Mutating a helical minibinder against a LarC family nickel insertion protein

The starting design was a 64-residue minibinder that laid two helices against its target, a LarC family nickel insertion protein from Eubacteriales. All structures and binding effects described here were computed, so however believable, they remain unmeasured predictions.

Target sequence, possibly a single domain of the protein: MKKLYINCQSGVSGDMMLGAMLNLGVPEEYLTENLSHLKLDEFQLAVKRKETGGVVATDVDVVLNQPSDLTTAPYSGNYRNYGQIKKIIAGSNLSNNAKALSRRIFDIKAKAEAKVHRVSEDEVQFHEAGAVDSIVDIVGIAICCDYLDAGEIIAKEVPTGFGTVQCACGELPVPAPAVRQILSDEQIPHYRSDIHQEVLTPTGASILAGLTDTFGWDEIREDILSRGYGTGKRDTGLAPLELILVEAKES

Starting binder sequence: MTRKEMREKIFEMTEEAAEVRREIRKLIQAVGPEDEEILKLLLELDDIYFDMRRMLQKIYQKLA

Predicted starting complex, target first:
């Protein structure tokens, strides 16, 4: 039986996890072919290898092909609510297991966002990065997990960072309100690291909460099959996200 | 029952739940498109077993 260990001590975002899955050994062509089943023509994947923290990591970017039509049709282009995203996933030719895992992760994220914004889950809006980036990250990770076919997923205790982050709309708290809600809703073990920036995104928290069977590990005793390293867009000075695929001995 | 014995029992229950969940996932994969209601029930059952297994692991860690 395969097991997947997640060393998330440096934080997690959707793109970090997707990069780590490809670096681990999931073929890029497998990912892109399966993502094509969503029938979304709005994006391309840009996959790069980068040396960081003494290892070669993978950086995945979701590049939009064209700006949305927001000026002419407010609900056209990249704006989608969760009800629409569920229909896209359900109507696709993805495997049932990839659909199921995509739904688990999205349900966690949408439930938290609905509470923060005081709307129904189906009415949670995913716009800008949240529309296409979230679909590609979450569904892409579900595709990668289906490929790996791990029987158990084990993560370290989740770091949150602290302080505030400056963005276009002003100062935002770290961790984000949606992240706090996810950690509370899903009762995820976490700690405040000495990092003055966002190390855990709402998508990253949702992925960990939806994938992880067990939180906490100290020593890997199984035979290591491969390691995968993923990096995000921010230079944190921290090690990349590390995945460790192992083979458990049968007993 | 001792704390050690409770911990061992919780571990056994966790492994049994994981085995059932693996079988549920095989059934999910095998369900055809005409069986939409069966698929919906299996997906709900998978979620129940995932949450149950996670709760058992929390109990196991607290008994450490």

On the binder's first helix, Arg21 formed a salt bridge with target Asp213, Arg22 rested on target Met1, and Ile28 and Gln29 met target Asn96 and Asn97, respectively. On the second, Asp47, Phe50 and Asp51 gathered around target Arg104, while Arg53 paired with target Glu152 and Asp213. Each step mutated the current lead, the best design up to that point, and was compared with it.

Step 1, E19K on the first helix, left the ranking about where it was. Neither glutamate nor lysine kept up any contact with the target, which probably explains why reversing the charge mattered so little. The starting design remained the lead.

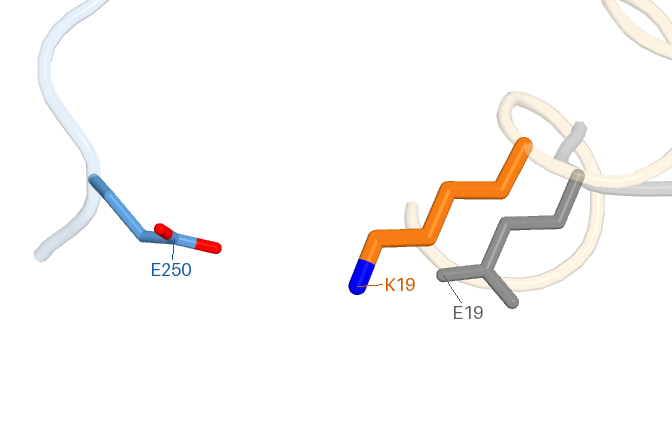
E19K is shown with target Glu250, with the old side chain in gray, the new one in orange and the target in blue. These views use one predicted model apiece and draw its polar contacts as dashes; only those that persist from model to model count as bonds in the text.

In step 2, I28V near the end of that helix gave a comparable predicted binder and was not kept. Valine still sat against target Asn96 and preserved the backbone hydrogen bond there, so the extra carbon of isoleucine seemed dispensable.

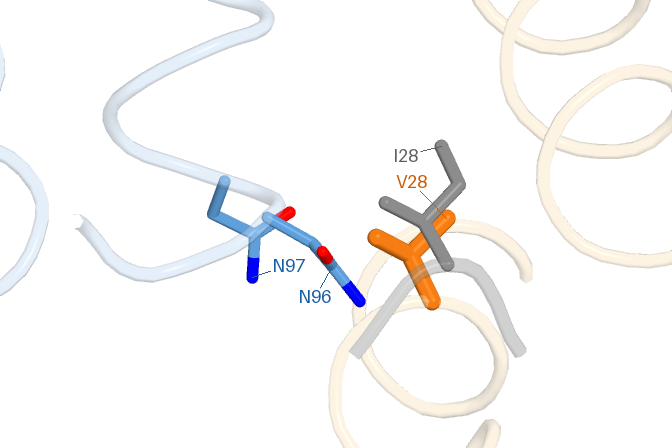
I28V is shown beside target Asn96 and Asn97.

Step 3 placed D46E on the second helix, and the modelled interaction hardly changed. Aspartate had only grazed target Arg104, whereas the longer glutamate reached it to form a salt bridge. With binder Asp47 and Asp51 already paired to that arginine, another acid may have had little to add. The lead stayed the same.

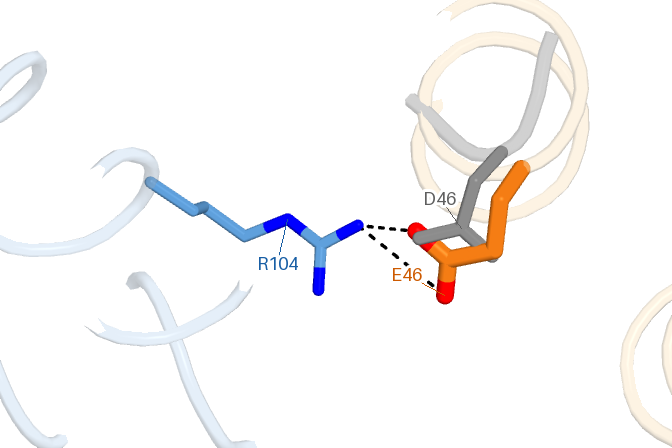
D46E is shown with target Arg104.

With R22Y on the first helix, step 4 produced a far better predicted binder, which became the current lead. Arginine had leaned on target Met1 alone. Tyrosine lay against target Met1, Asp149 and Gly151 and also hydrogen-bonded to Asp149, while some second-helix contacts rearranged. A flat ring tipped with a hydroxyl plausibly suits these loops, since glycine leaves the backbone open to packing and aspartate readily accepts a hydrogen bond.

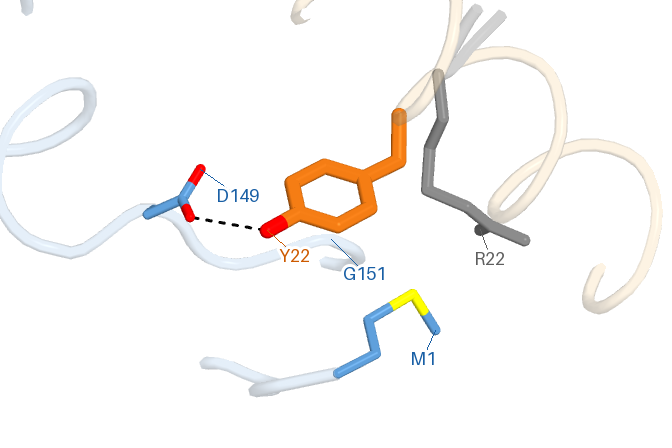
R22Y is shown among target Met1, Asp149 and Gly151.

Step 5, Y22A, made the modelled interaction much weaker and was discarded. Alanine held none of the ring's contacts with target Met1, Asp149 and Gly151, and the binder shifted on the surface. A methyl group apparently could not span the gap, which suggests that the tyrosine had helped to set the pose.

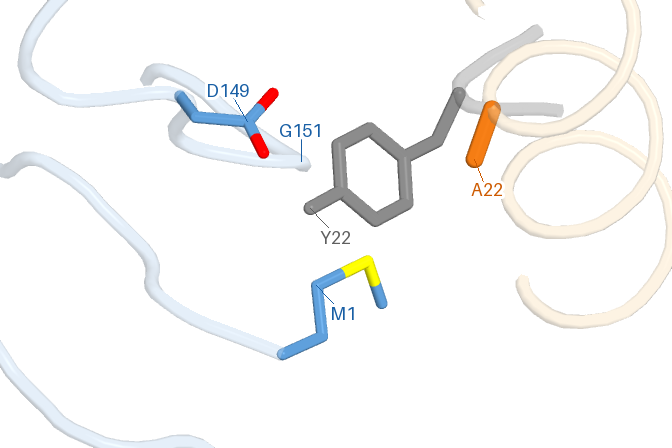
Y22A is shown with target Met1, Asp149 and Gly151.

Step 6 combined E15V, E19L and R25P on the first helix with L39I on the second, and ranked far lower. No reliable placement on the target emerged, and the lead stood. Binder Arg25 had made hydrogen bonds involving backbone atoms with target Asn97 and Ala150. Proline lacks the amide hydrogen that a helix uses and is a natural suspect, but its effect was not separated from the others.

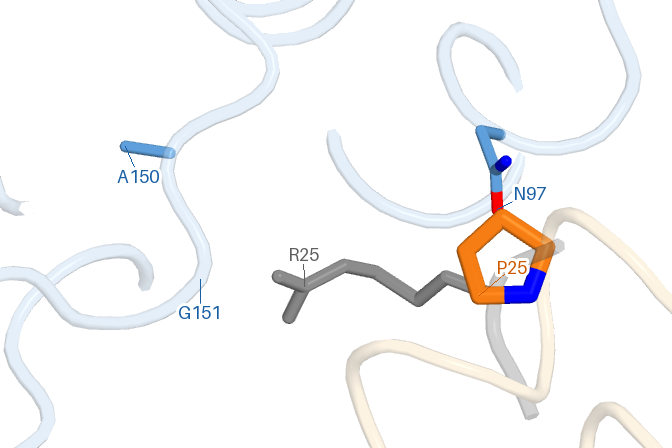
R25P is overlaid on the earlier design's pose, near target Asn97, Ala150 and Gly151.

The modelled interaction grew much stronger in step 7 with E15R, which joined Tyr22 in the current lead. This first-helix glutamate had sat close to target Glu152, acid against acid, and arginine made a salt bridge there instead. Turning repulsion into attraction likely outweighed the cost of bringing a positive charge near target Lys3. Binder Tyr22 also extended its packing to target Ala150.

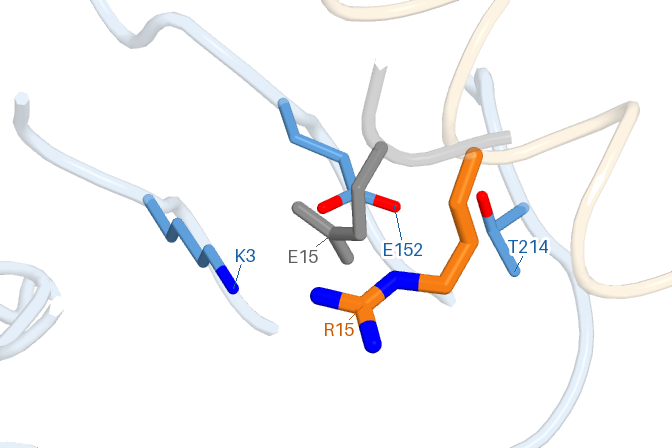
E15R is shown with target Lys3, Glu152 and Thr214.

K58E, late in the second helix, made no real difference to the ranking in step 8 and was left behind. Both side chains rested against target Gln187, a neutral partner that seemed indifferent to the sign of the charge.

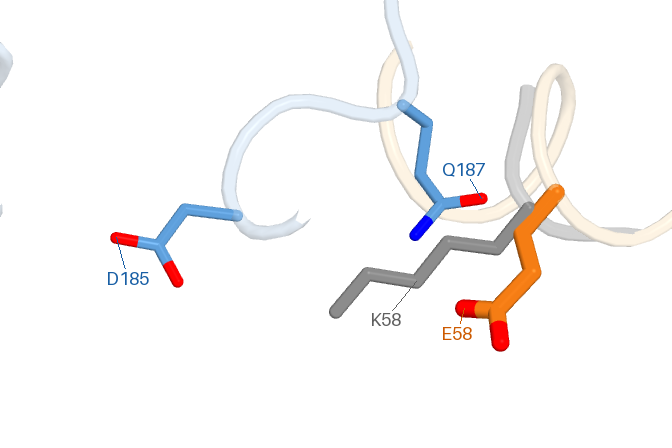
K58E is shown near target Asp185 and Gln187.

Step 9 introduced R21D on the first helix and yielded a poorer predicted binder, so the arginine stayed. It had been paired with target Asp213, despite lying near target Arg104. Aspartate gave up that bridge and set a negative charge beside Asp213, probably creating the kind of repulsion that E15R had relieved. Binder Arg53 picked up a bridge to the same aspartate, evidently without making up the loss.

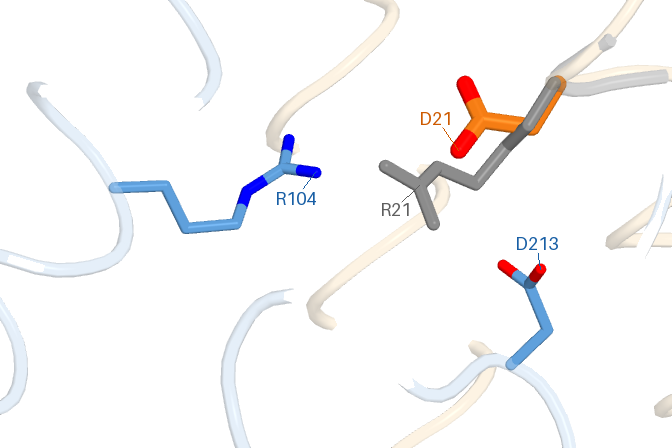
R21D is shown with target Arg104 and Asp213.

In step 10, R15W and R25V on the first helix came with Q57M and K58N on the second, and the variant ranked far below the current lead. It could not be placed with confidence and was dropped. Tryptophan cannot reproduce the salt bridge to target Glu152, nor methionine the glutamine's hydrogen bond to the backbone of target Gln187, but the blame cannot be assigned to any one mutation.

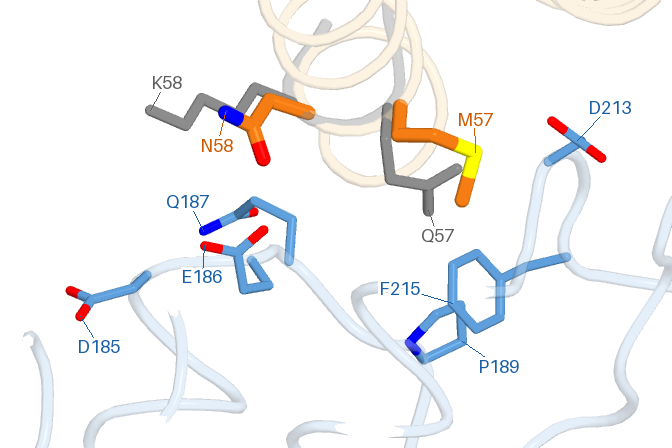
Q57M and K58N are overlaid on the earlier design's pose, near target Glu186, Gln187, Pro189 and Phe215.

Step 11, Y22R, restored the original residue and weakened the modelled interaction. Arginine still touched target Met1 and Gly151, but it lost the packing against Asp149 and Ala150 and the hydrogen bond to Asp149. Although a positive charge might look attractive near that acid, the ring's fit appeared to count for more. Tyr22 was retained.

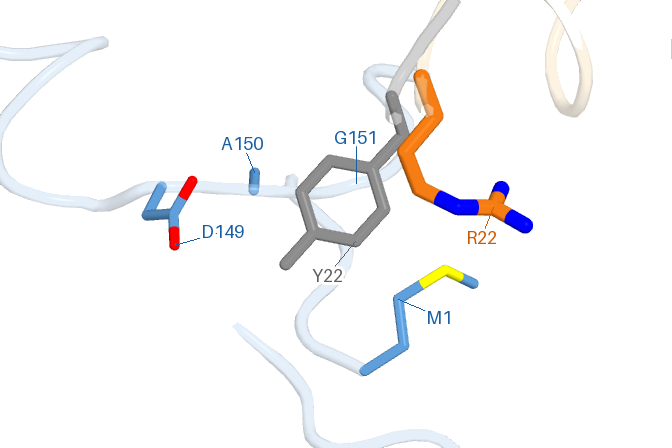
Y22R is shown among target Met1, Asp149, Ala150 and Gly151.

Step 12 brought together Q29G on the first helix and E36K, F50G and Q61N on the second. The result was a better predicted binder, and all four mutations passed into the current lead. Positions 29 and 61 only skimmed the target before and after, and position 36 had no lasting contact. Removing binder Phe50 actually sacrificed packing against target Arg104, Ile108 and Gly210.

Elsewhere, binder Ile28 and Val31 gained backbone hydrogen bonds with target Asn96, and binder Arg25 reached the backbone of target Gly151. The salt bridges from binder Arg21 to target Asp213 and from binder Asp47 to target Arg104 disappeared. The end of the first helix may have settled more favorably, but these mixed changes do not clearly explain the gain or single out a mutation.

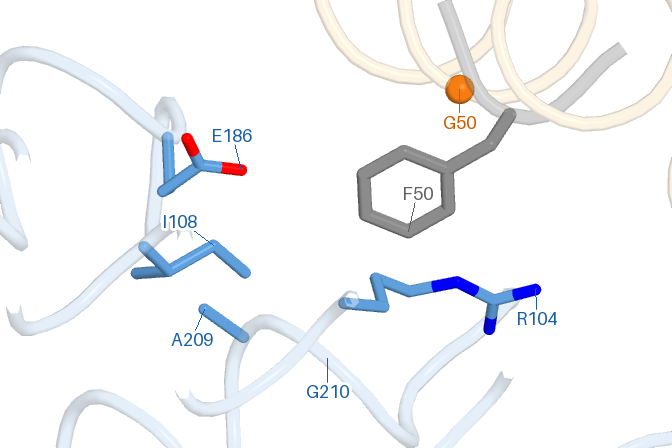
F50G is shown with target Arg104, Ile108 and Gly210.

Y22R came up again in step 13, on this new background, and ranked lower. As before, arginine kept target Met1 and Gly151 but let go of Asp149 and Ala150. The preference for tyrosine had thus survived the other changes, and the lead was unaltered.

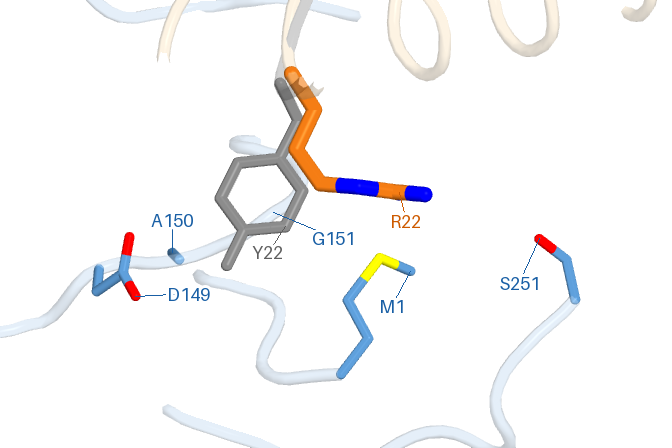
Y22R is shown with target Met1, Asp149, Ala150, Gly151 and Ser251.

Step 14 paired Y22T and R25Y on the first helix with L39Q and R54F on the second, giving a much poorer predicted binder that was set aside. It adopted a different pose, with binder Thr22 hydrogen-bonded to target Glu29, binder Tyr25 against target Asn23 and Arg49, and binder Phe54 against target Gln44, Ala46 and Val63. Losing Tyr22 may have contributed, although the combination leaves that open. New contacts on another patch were no sign of improvement.

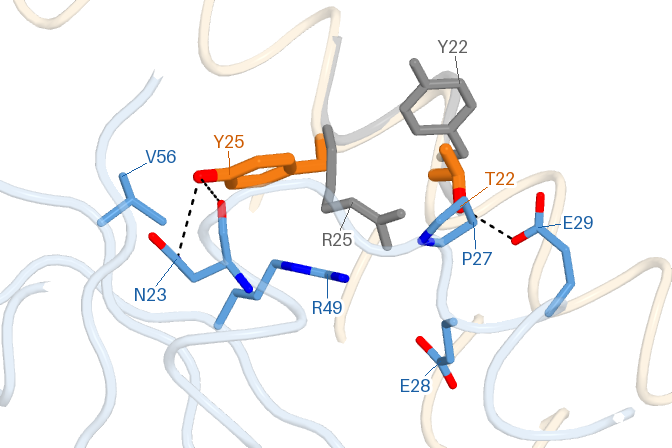
R25Y and Y22T are shown near target Asn23, Glu29 and Arg49, with the earlier binder overlaid on the variant's pose.

After R25A in step 15, the modelled interaction was about as strong as before, and the current lead kept its arginine. Alanine preserved the backbone hydrogen bond with target Asn97 but lost the bonds to the backbone of target Ala150 and Gly151. Those side-chain bonds were apparently worth little, so their loss alone is unlikely to explain the earlier combinations that altered position 25.

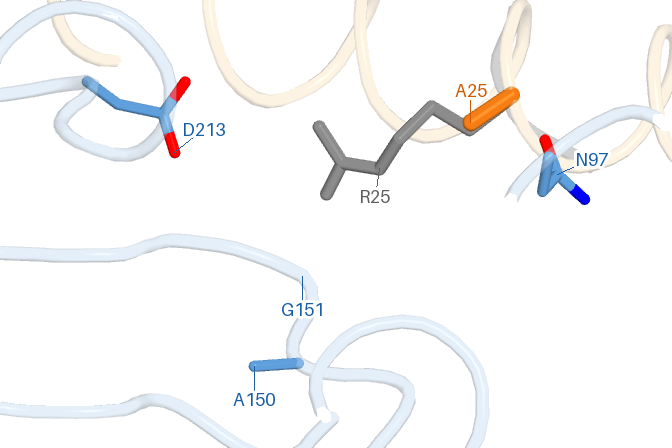
R25A is shown with target Asn97, Ala150, Gly151 and Asp213.

Step 16, Q57F on the second helix, ranked lower and was not adopted. Glutamine had lain against target Gln187 and Pro189, while phenylalanine met Gln187, Ile188 and Phe215. Binder Phe11 lost its contact with target Thr214, and binder Arg53 changed hydrogen-bond partners. The bulky ring may have disturbed the fit around it, though the contacts give no clear answer.

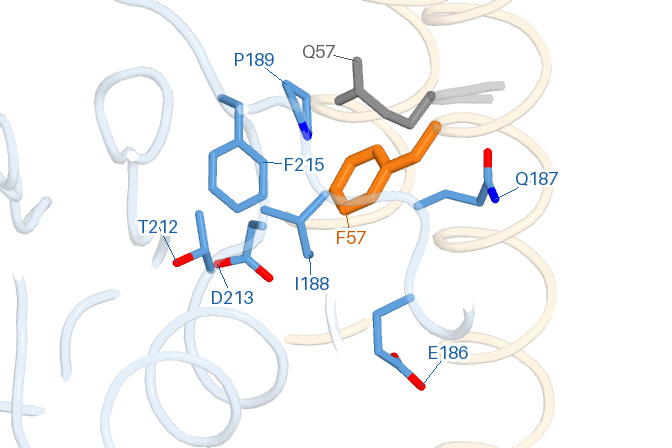
Q57F is shown among target Gln187, Ile188, Pro189 and Phe215.

Step 17 made R21E and I28L on the first helix and D46S and R54S on the second. This was a far poorer predicted binder, with no dependable pose, and the lead held. The serines removed the charges that had linked binder Asp46 to target Arg104 and binder Arg54 to target Glu186, while the acid at position 21 recalled R21D. Any of these, or the altered branching beside target Asn96, could have contributed.

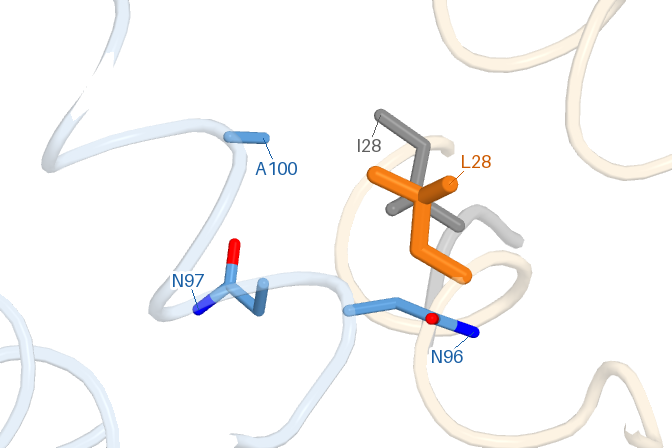
I28L is shown with target Asn96, Asn97 and Ala100.

R15L weakened the modelled interaction in step 18 and was not kept. Leucine merely brushed target Glu152 and Thr214, and the salt bridge to Glu152 was gone. This suggests that arginine contributed an attraction of its own, beyond removing the original glutamate.

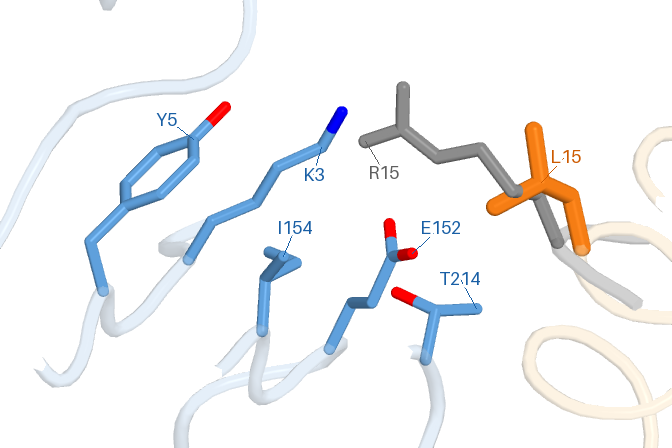
R15L is shown with target Lys3, Glu152 and Thr214.

The best design overall was the one from step 12, carrying E15R, R22Y, Q29G, E36K, F50G and Q61N. It ranked far above the start, and its interface was confidently predicted.

Final binder sequence: MTRKEMREKIFEMTREAAEVRYEIRKLIGAVGPEDKEILKLLLELDDIYGDMRRMLQKIYNKLA

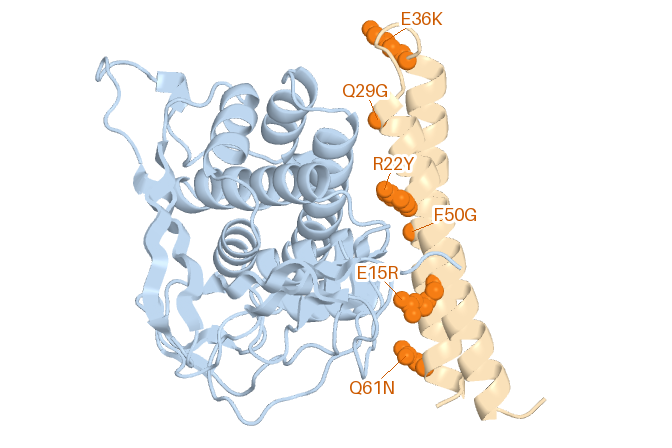
The whole final complex is shown with the target in pale blue, the binder in pale orange and the side chains that differ from the start as orange spheres.

Against this target, the predictions most clearly favor two residues on the binder's first helix. Position 22 did best as tyrosine, covering target Met1 and the Asp149 to Gly151 loop and hydrogen-bonding to Asp149. Position 15 did best as arginine, opposite target Glu152. Around them, the final model placed aliphatic binder Ile28 and Leu39 on target Asn96, acidic binder Asp46 by target Arg104, and basic binder Arg54 by target Glu186, although the individual worth of these contacts was not established. The single mutations at binder positions 19, 25, 28, 46 and 58 were tolerated without clear benefit.

The predictions argue against acids at binder positions 15 and 21, where they face target acids, and against leucine at 15, arginine or alanine at 22, and phenylalanine in place of Gln57. Proline within the first helix also seems best avoided, though that rests on general chemistry and a single combined variant.